The target is a DUF7344 domain-containing protein from Haloferacaceae.

Target sequence: MIIMTDPDRHWSEMDSHGNEVSLDVTFDLLRSRRRRYILRYLTHHSDTIELQELADQLVACEETPLDDRERLVTSLYHVHLPKLADSGVVTFYPEQRLVEPEATADALLPYLALAANDDVQTDEFSPGCESGVG

Starting nanobody binder, numbered sequentially along the chain: QVQLQESGGGLVQPGGSLRLSCAASGFTISNYAMYWVRQAPEKGLEWVSTIYGRRGKTYYKESVKGRFTVSRDNAKNTLYLQMNSLKPEDAAQYYCATYDDDSDDFEIAYRGQGTQVTVSS

Folding the sequences together gives this model.
Amino acid sequence: MIIMTDPDRHWSEMDSHGNEVSLDVTFDLLRSRRRRYILRYLTHHSDTIELQELADQLVACEETPLDDRERLVTSLYHVHLPKLADSGVVTFYPEQRLVEPEATADALLPYLALAANDDVQTDEFSPGCESGVG
Amino acid sequence: QVQLQESGGGLVQPGGSLRLSCAASGFTISNYAMYWVRQAPEKGLEWVSTIYGRRGKTYYKESVKGRFTVSRDNAKNTLYLQMNSLKPEDAAQYYCATYDDDSDDFEIAYRGQGTQVTVSS
């Protein structure tokens, strides 16, 4: 069955109105396991999220030792959230330490779904990442 | 082959201004996040500002916001920090830096030798 004719599944065409993410940018964003989790979390919740909440989820997901939490927070603040914001897929509010997904991030959903299967099967994430439990 | 060379530091009075420069070679600065960090004698490295990537969006530590302006000249591959209304607490060795793009952590991969900023009457 060919599903490519579904009129509501034209995410690349729906993004032509300034929400386009090139394929090279897409893969650059998604080569990081941490950025894939960030995007899955934000798009699933569809809300403005505090940086500290995102960090707590990543600590649990990556099984980060507690004494490395500040390094993870530093990487979110200085590397990952700015990089995602520079590509237009999130809005990062560094003064308020808030982040929210943009409509442009929807273009990444098919790739995130495929990678999620591989991420789980390779044990790159702990079993707790799906539920958001600490 | 990556090299960063800071210049423009010096002695100024409180309220004065300085413009720091960071000449980069071996990479194209507009493709990377570029950082200004500083180190005062009784502190470790402290982040000051960032100018990021393709859009050139800027970020500042709260204590310098409104007084410092980071910018770049892509044709000269040079990063700048305009520092106005300098305070004694701004006195430090200033470095420009870039991080390791292959790392998920914020790890400074390269920085220059630094340039000294001294604020005194």
């Amino acid at each position: 069955m060919i599903i490519m004719t579904d009129p509501d599944r034209h995410w690349s065409e729906m993004d032509s109105h300034g929400n386009e993410v090139s394929l090279d940018v897409t893969f650059d964003l998604l080569r990081s396991r941490r950025r894939r989790y960030i995007l899955r979390y934000l798009t699933h919740h569809s809300d403005t999220i505090e940086l500290q909440e995102l960090a707590d989820q990543l600590v649990a997901c990556e099984e980060t030792p507690l004494d490395d939490r500040e390094r993870l927070v530093t990487s979110l603040y200085h590397v990952h959230l700015p990089k995602l914001a520079d590509s237009g897929v999130v809005t990062f509010y560094p003064e308020q330490r808030l982040v929210e997904p943009e409509a442009t991030a929807d273009a990444l959903l098919p790739y995130l779904a495929l990678a999620a299967n591989d991420d789980v099967q390779t044990d790159e994430f702990s079993p707790g990442c799906e539920s958001g439990v600490g | 082959q990556v090299q960063l060379q800071e210049s423009g530091g010096g002695l100024v009075q409180p309220g004065g201004s300085l413009r720091l420069s960071c000449a980069a070679s071996g990479f194209t600065i507009s493709n990377y996040a570029m950082y200004w960090v500083r180190q005062a004698p009784e502190k470790g490295l402290e982040w000051v500002s960032t100018i990021y990537g393709r859009r050139g969006k800027t970020y500042y530590k709260e204590s310098v916001k409104g007084r410092f302006t980071v910018s770049r000249d892509n044709a000269k591959n040079t990063l700048y920090l305009q520092m106005n209304s300098l305070k004694p607490e701004d006195a430090a060795q200033y470095y420009c830096a870039t991080y390791d793009d292959d790392s998920d952590d914020f790890e400074i991969a390269y920085r220059g030798q630094g340039t000294q900023v001294t604020v005194s009457s």

All structures and binding effects here are computed estimates that await experimental confirmation.

## Mutant 1: D102N

Compared with the starting design, the first baseline, the binder carrying D102N shows a predicted loss of affinity. In CDR3, D102 forms a salt bridge with target R31. Asparagine keeps the shape but drops the charge, which may account for the loss, although the mutant cannot be placed reliably on the target.

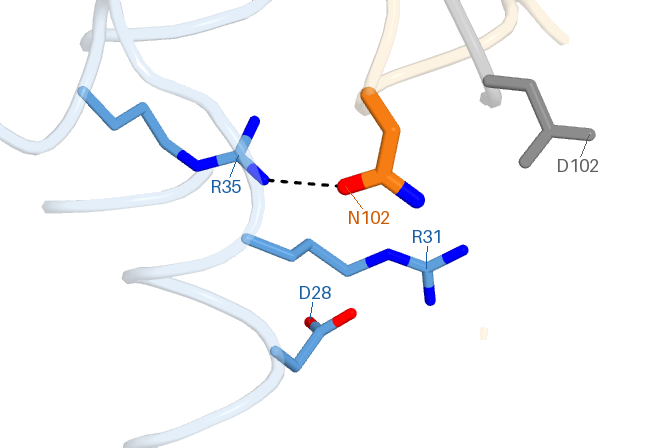
D102N, with the old side chain in gray, the new one in orange, and target D28, R31 and R35 in blue. Throughout, dashed lines are the polar contacts of just the one model drawn; the text goes by what most predictions agree on, which may be fewer bonds.

## Mutant 2: Y52R

Per the model, Y52R probably lowers affinity. This CDR2 tyrosine rests against P82, K83 and D86 in a helical part of the target. Arginine gives no dependable binding geometry; its positive charge may be unwelcome beside target K83, despite the nearby aspartate.

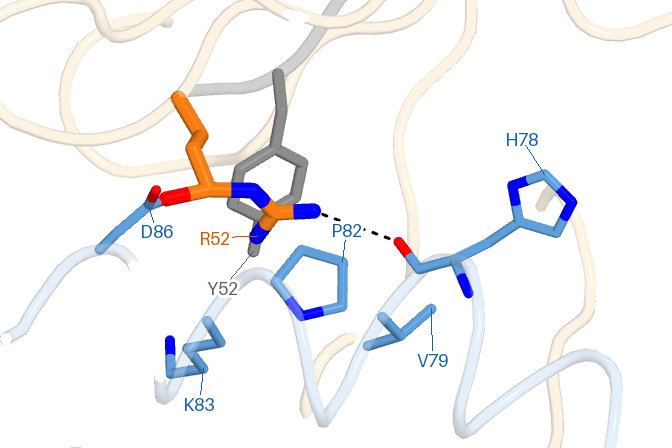
Y52R beside target H78, V79, P82, K83 and D86.

## Mutant 3: Y52N

Y52N is expected to weaken binding. The new contacts are uncertain, but a short, polar amide probably cannot cover target P82, K83 and D86 as the ring does.

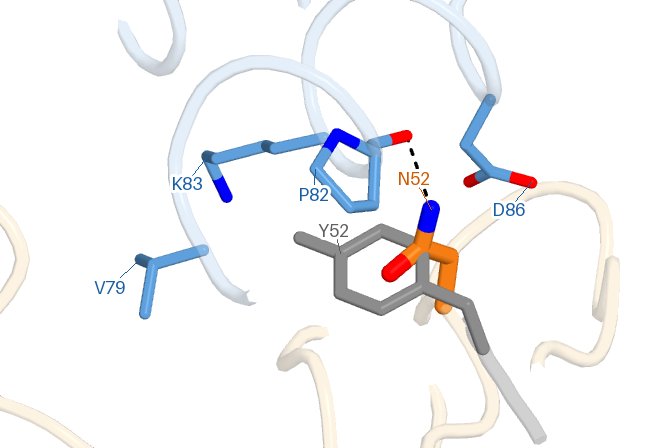
Y52N with target V79, P82, K83 and D86.

## Mutant 4: D104P

Relative to the baseline, the D104P mutant loses predicted affinity. D104 in CDR3 hydrogen-bonds to target S32, lies against R34 and H80, and makes backbone hydrogen bonds to R34, S75 and H80. No convincing complex emerges with proline, which lacks both a carboxylate and a backbone NH and plausibly disrupts this network.

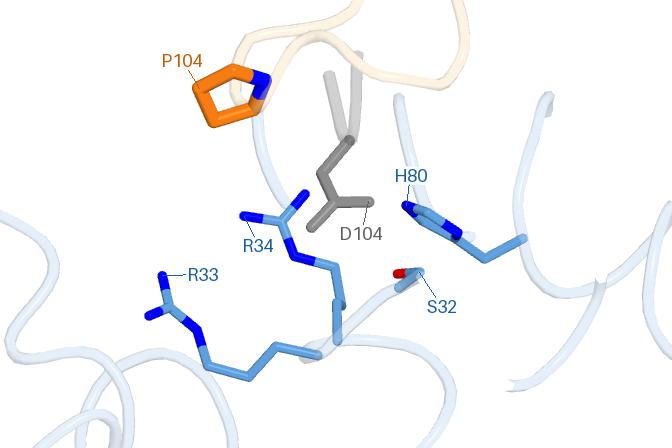
D104P overlaid on the baseline's pose, with target S32, R33, R34 and H80.

## Mutant 5: Y52V

The model suggests that Y52V lowers affinity, and it leaves the mutant's placement unsettled. Valine is nonpolar but short and branched, so it may fail to reach the tyrosine's partners, target P82, K83 and D86. Hydrophobicity alone seems insufficient here.

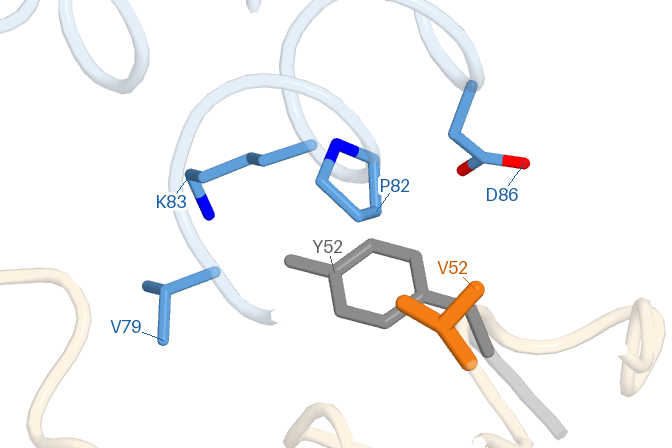
Y52V near target V79, P82, K83 and D86.

## Mutant 6: D105L

D105L is predicted to weaken binding. This CDR3 aspartate forms salt bridges with target R34 and R71. Leucine's contacts cannot be assigned with confidence, but it would presumably leave both arginines without this countercharge.

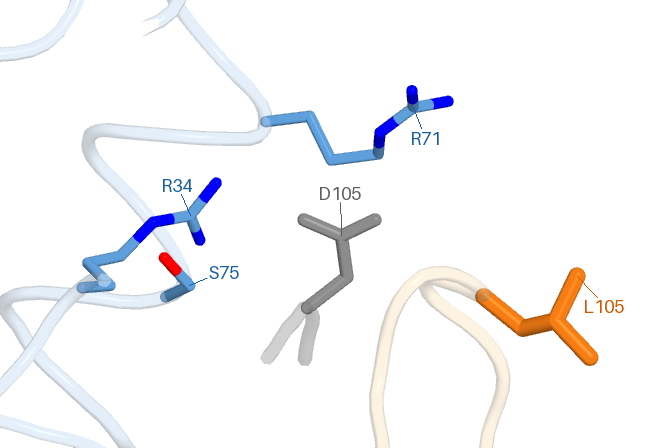
D105L superimposed on the baseline's pose, with target R34, R71 and S75.

## Mutant 7: Y35Q

Against the baseline, the binder carrying Y35Q shows lower computed affinity. Y35 in CDR1 hydrogen-bonds to the backbone of target H78. Glutamine can also donate a hydrogen bond but may be too short, a possibility that the mutant's uncertain structure leaves open.

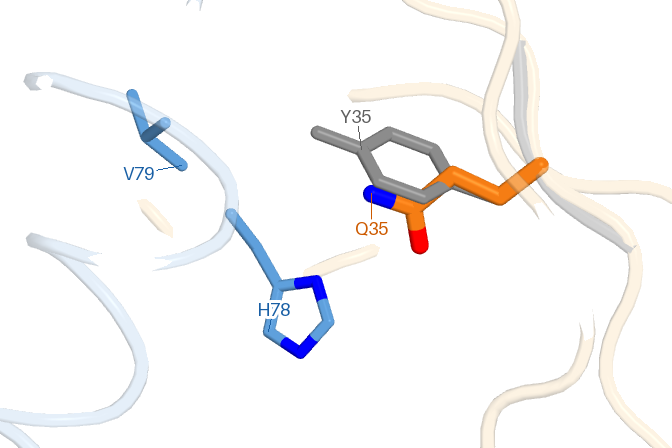
Y35Q laid onto the baseline's pose, with target H78 and V79.

## Mutant 8: R54Y

Per the model, R54Y probably does not alter affinity. Both residues at this CDR2 position make a backbone hydrogen bond to target D86. Tyrosine adds contact with target V25 and a hydrogen bond to D28, while the binder's framework W47 loses contact with target Y77. These changes may offset one another, and the starting design remains the baseline.

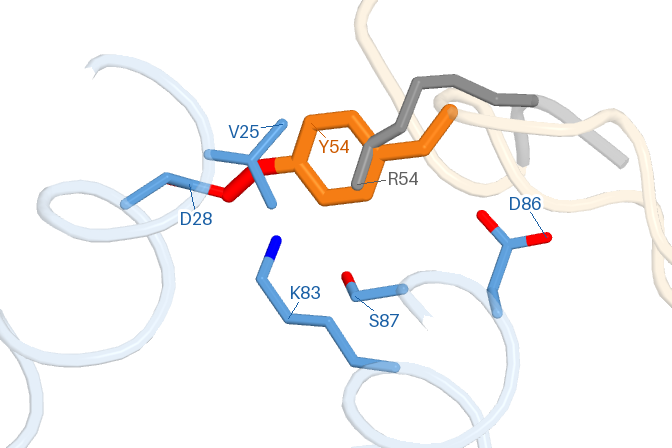
R54Y among target V25, D28, K83, D86 and S87.

## Mutant 9: Y99R

Y99R is expected to improve binding greatly. Tyrosine and arginine both lie against target V79 from this CDR3 position, and binder D104 loses its backbone hydrogen bond to target S75, so the contacts do not explain the gain. Y99R is carried into the new baseline.

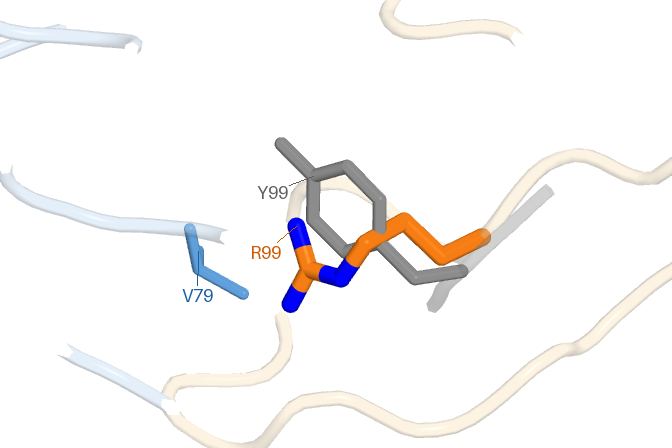
Y99R next to target V79.

## Mutant 10: R54Y with R99

In comparison to the new baseline, the R54Y mutant shows a predicted loss of affinity. Here R54 only grazes target D86, whereas tyrosine meets V25, D86 and S87 and makes a backbone hydrogen bond to D86. Binder Y52 also gains a hydrogen bond to the backbone of target H78, and binder K57 gains packing and a backbone hydrogen bond with target D86. These added contacts leave the loss unexplained, and the substitution is set aside.

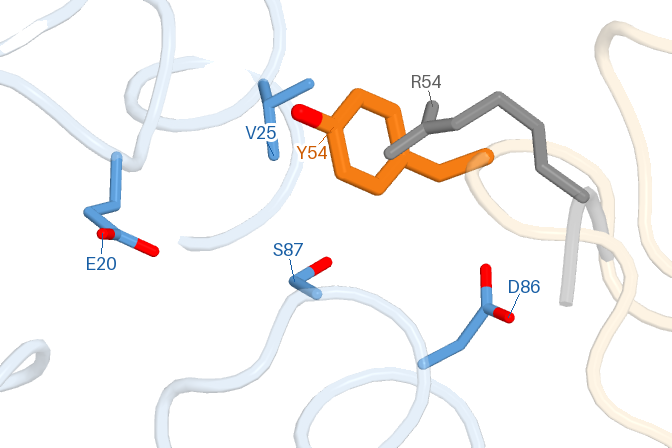
R54Y with target E20, V25, D86 and S87.

## Mutant 11: F106N

According to the model, F106N probably lowers affinity sharply. The CDR3 phenylalanine covers target T74, H78 and V79, and the mutant has no well-defined bound position. A small amide is likely a poor replacement for a broad nonpolar ring on this helical surface.

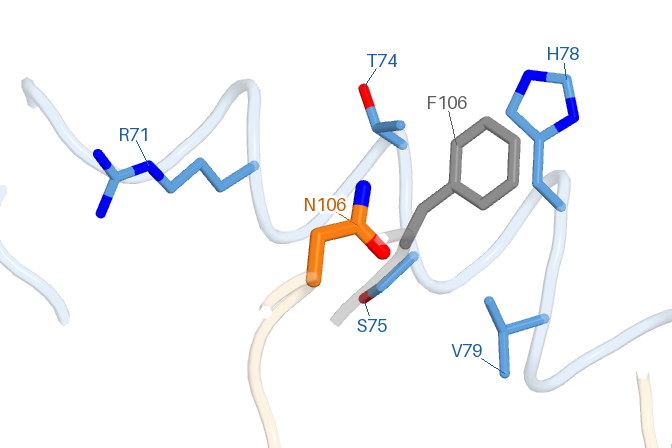
F106N facing target R71, T74, S75, H78 and V79.

## Mutant 12: Y52M

Y52M is expected to improve binding. Methionine retains the tyrosine's contacts with target P82, K83 and D86. Elsewhere, binder R54 reaches target V25, and framework E62 approaches the like-charged target E95. A long, flexible, uncharged chain may fit this surface better than tyrosine while avoiding arginine's charge and the short reach of asparagine and valine, though those three are tested on a different baseline. Y52M joins Y99R in the baseline.

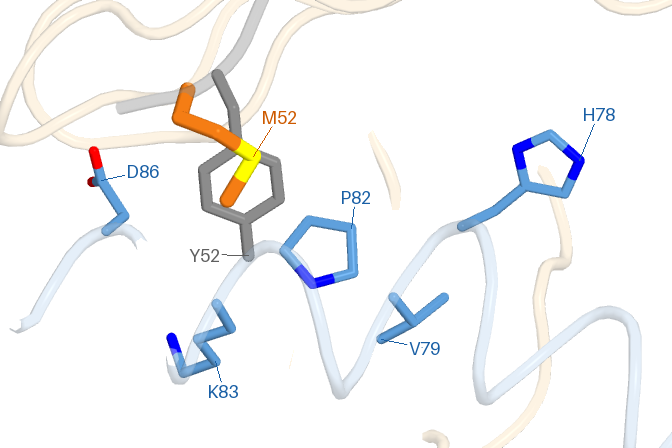
Y52M beside target H78, V79, P82, K83 and D86.

## Mutant 13: R54Y with M52 and R99

Compared with this baseline, the binder carrying R54Y gains predicted affinity. Tyrosine keeps arginine's contact with target V25 and the backbone hydrogen bond to D86, and also settles against D86 and S87. Binder K57 gains packing with target A85 and D86, while binder R55 loses a hydrogen bond to the D86 backbone.

The ring has the same partners as in mutant 10, so they alone cannot explain the reversal. The baselines differ only at position 52, suggesting that methionine helps CDR2 accommodate the tyrosine. R54Y enters the baseline.

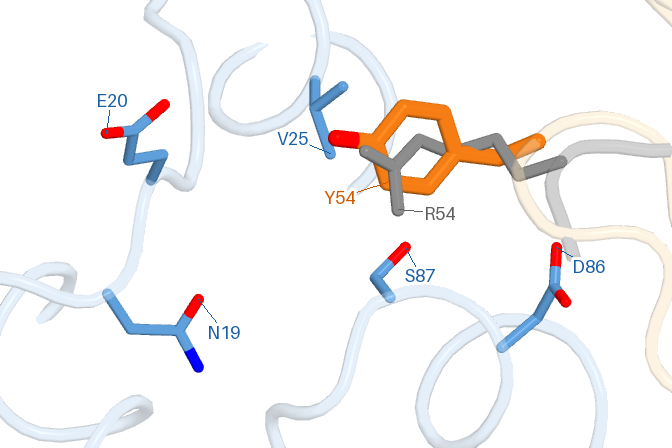
R54Y with target N19, E20, V25, D86 and S87.

## Mutant 14: K57R

Per the model, K57R probably leaves affinity unchanged. Arginine reproduces this CDR2 lysine's packing against target A85 and D86 and its backbone hydrogen bond to D86. The two long cations appear interchangeable, and K57 stays.

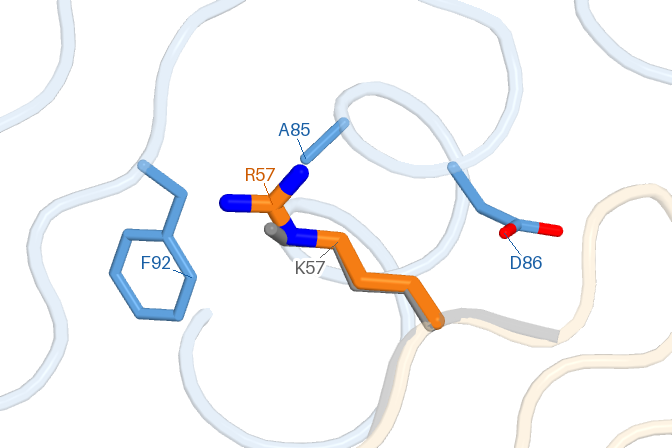
K57R near target A85, D86 and F92.

## Mutant 15: D102W

D102W is expected to leave binding as is. The salt bridge to target R31 gives way to packing against the same arginine. An indole can associate favorably with a guanidinium group, perhaps providing compensation that asparagine cannot, although D102N is tested on an earlier baseline. D102 is retained.

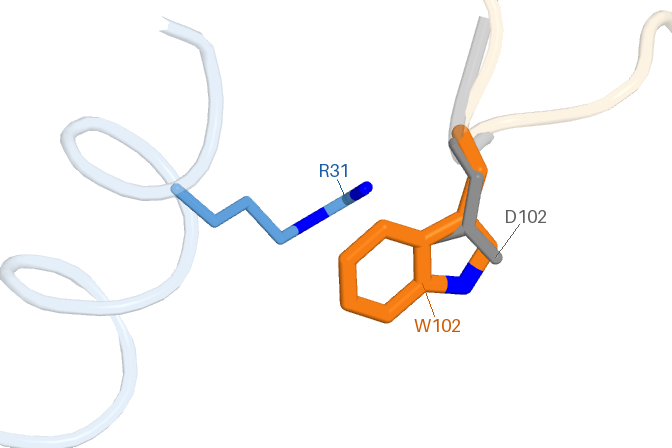
D102W alongside target R31.

## Mutant 16: K57H

Relative to the baseline, the K57H mutant shows essentially no change in computed affinity. Histidine loses contact with target A85 but preserves the packing and backbone hydrogen bond with D86, suggesting that the A85 contact contributes little. The baseline stands.

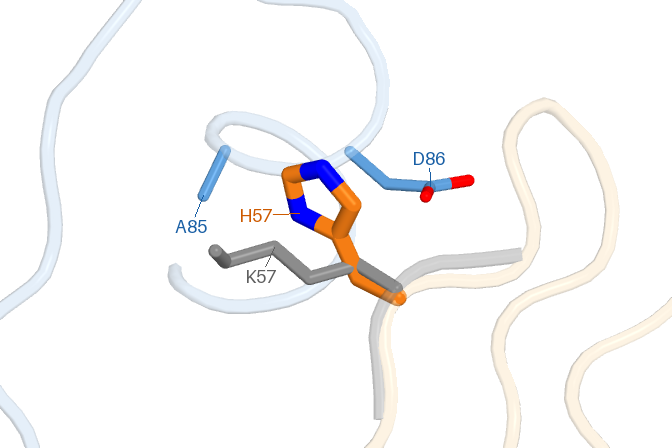
K57H with target A85 and D86.

## Mutant 17: K57S

The model indicates that K57S probably does not alter affinity. Serine also gives up target A85 and keeps both interactions with D86, adding a side-chain hydrogen bond to it. The backbone bond shared by every residue tried here may matter more than the side chain. K57S is not carried forward.

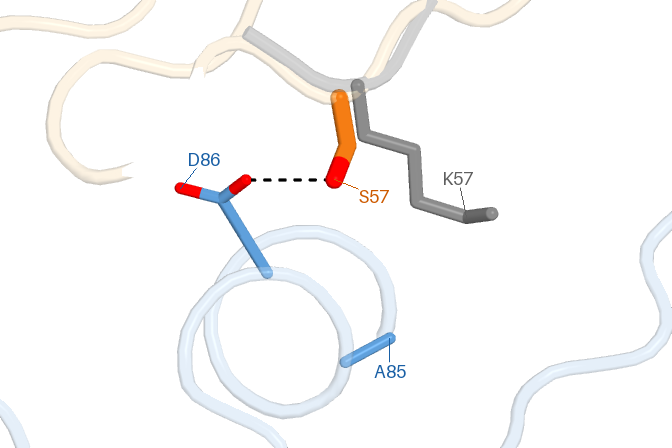
K57S beside target A85 and D86.

## What the predictions favor

The best design overall combines Y52M, R54Y and Y99R. It is predicted to bind far better than the start, and its interface is modelled with confidence.

Final sequence: QVQLQESGGGLVQPGGSLRLSCAASGFTISNYAMYWVRQAPEKGLEWVSTIMGYRGKTYYKESVKGRFTVSRDNAKNTLYLQMNSLKPEDAAQYYCATRDDDSDDFEIAYRGQGTQVTVSS

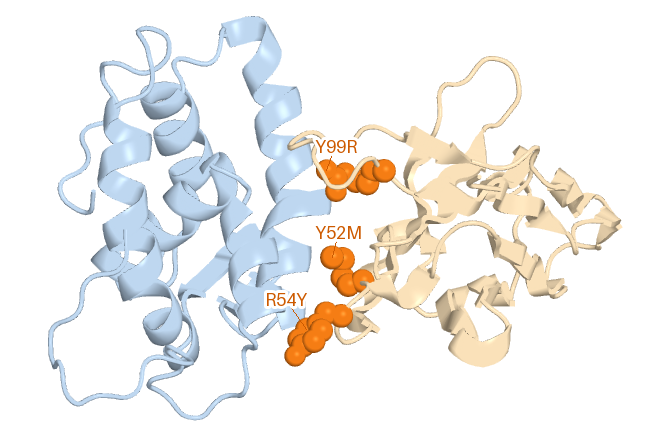
The whole final complex, with the target in pale blue, the binder in pale orange, and the side chains that differ from the start as orange spheres.

The predictions favor an acidic stretch in CDR3 facing the target's arginines: binder D101 and D102 at target R31, D104 at S32, R34 and H80, and D105 at R34 and R71. Alongside it, they favor a large nonpolar ring at binder position 106, over target T74, H78 and V79, and arginine at 99, which brings the largest predicted gain for no evident structural reason.

In CDR2, they favor methionine at 52 against target P82, K83 and D86, and tyrosine at 54 only once that methionine is present. The backbone of binder residues 54 to 57 hydrogen-bonds to target D86, and position 57 tolerates varied side chains. Binder W47, Y59 and K65 extend the interface toward target Y77, P94 and E95 respectively, though no mutant tests them.

The predictions argue against short or positively charged residues at binder position 52, glutamine at 35, proline at 104, leucine at 105 and asparagine at 102, where tryptophan is tolerated. They argue most strongly against replacing F106 with a small polar residue such as asparagine.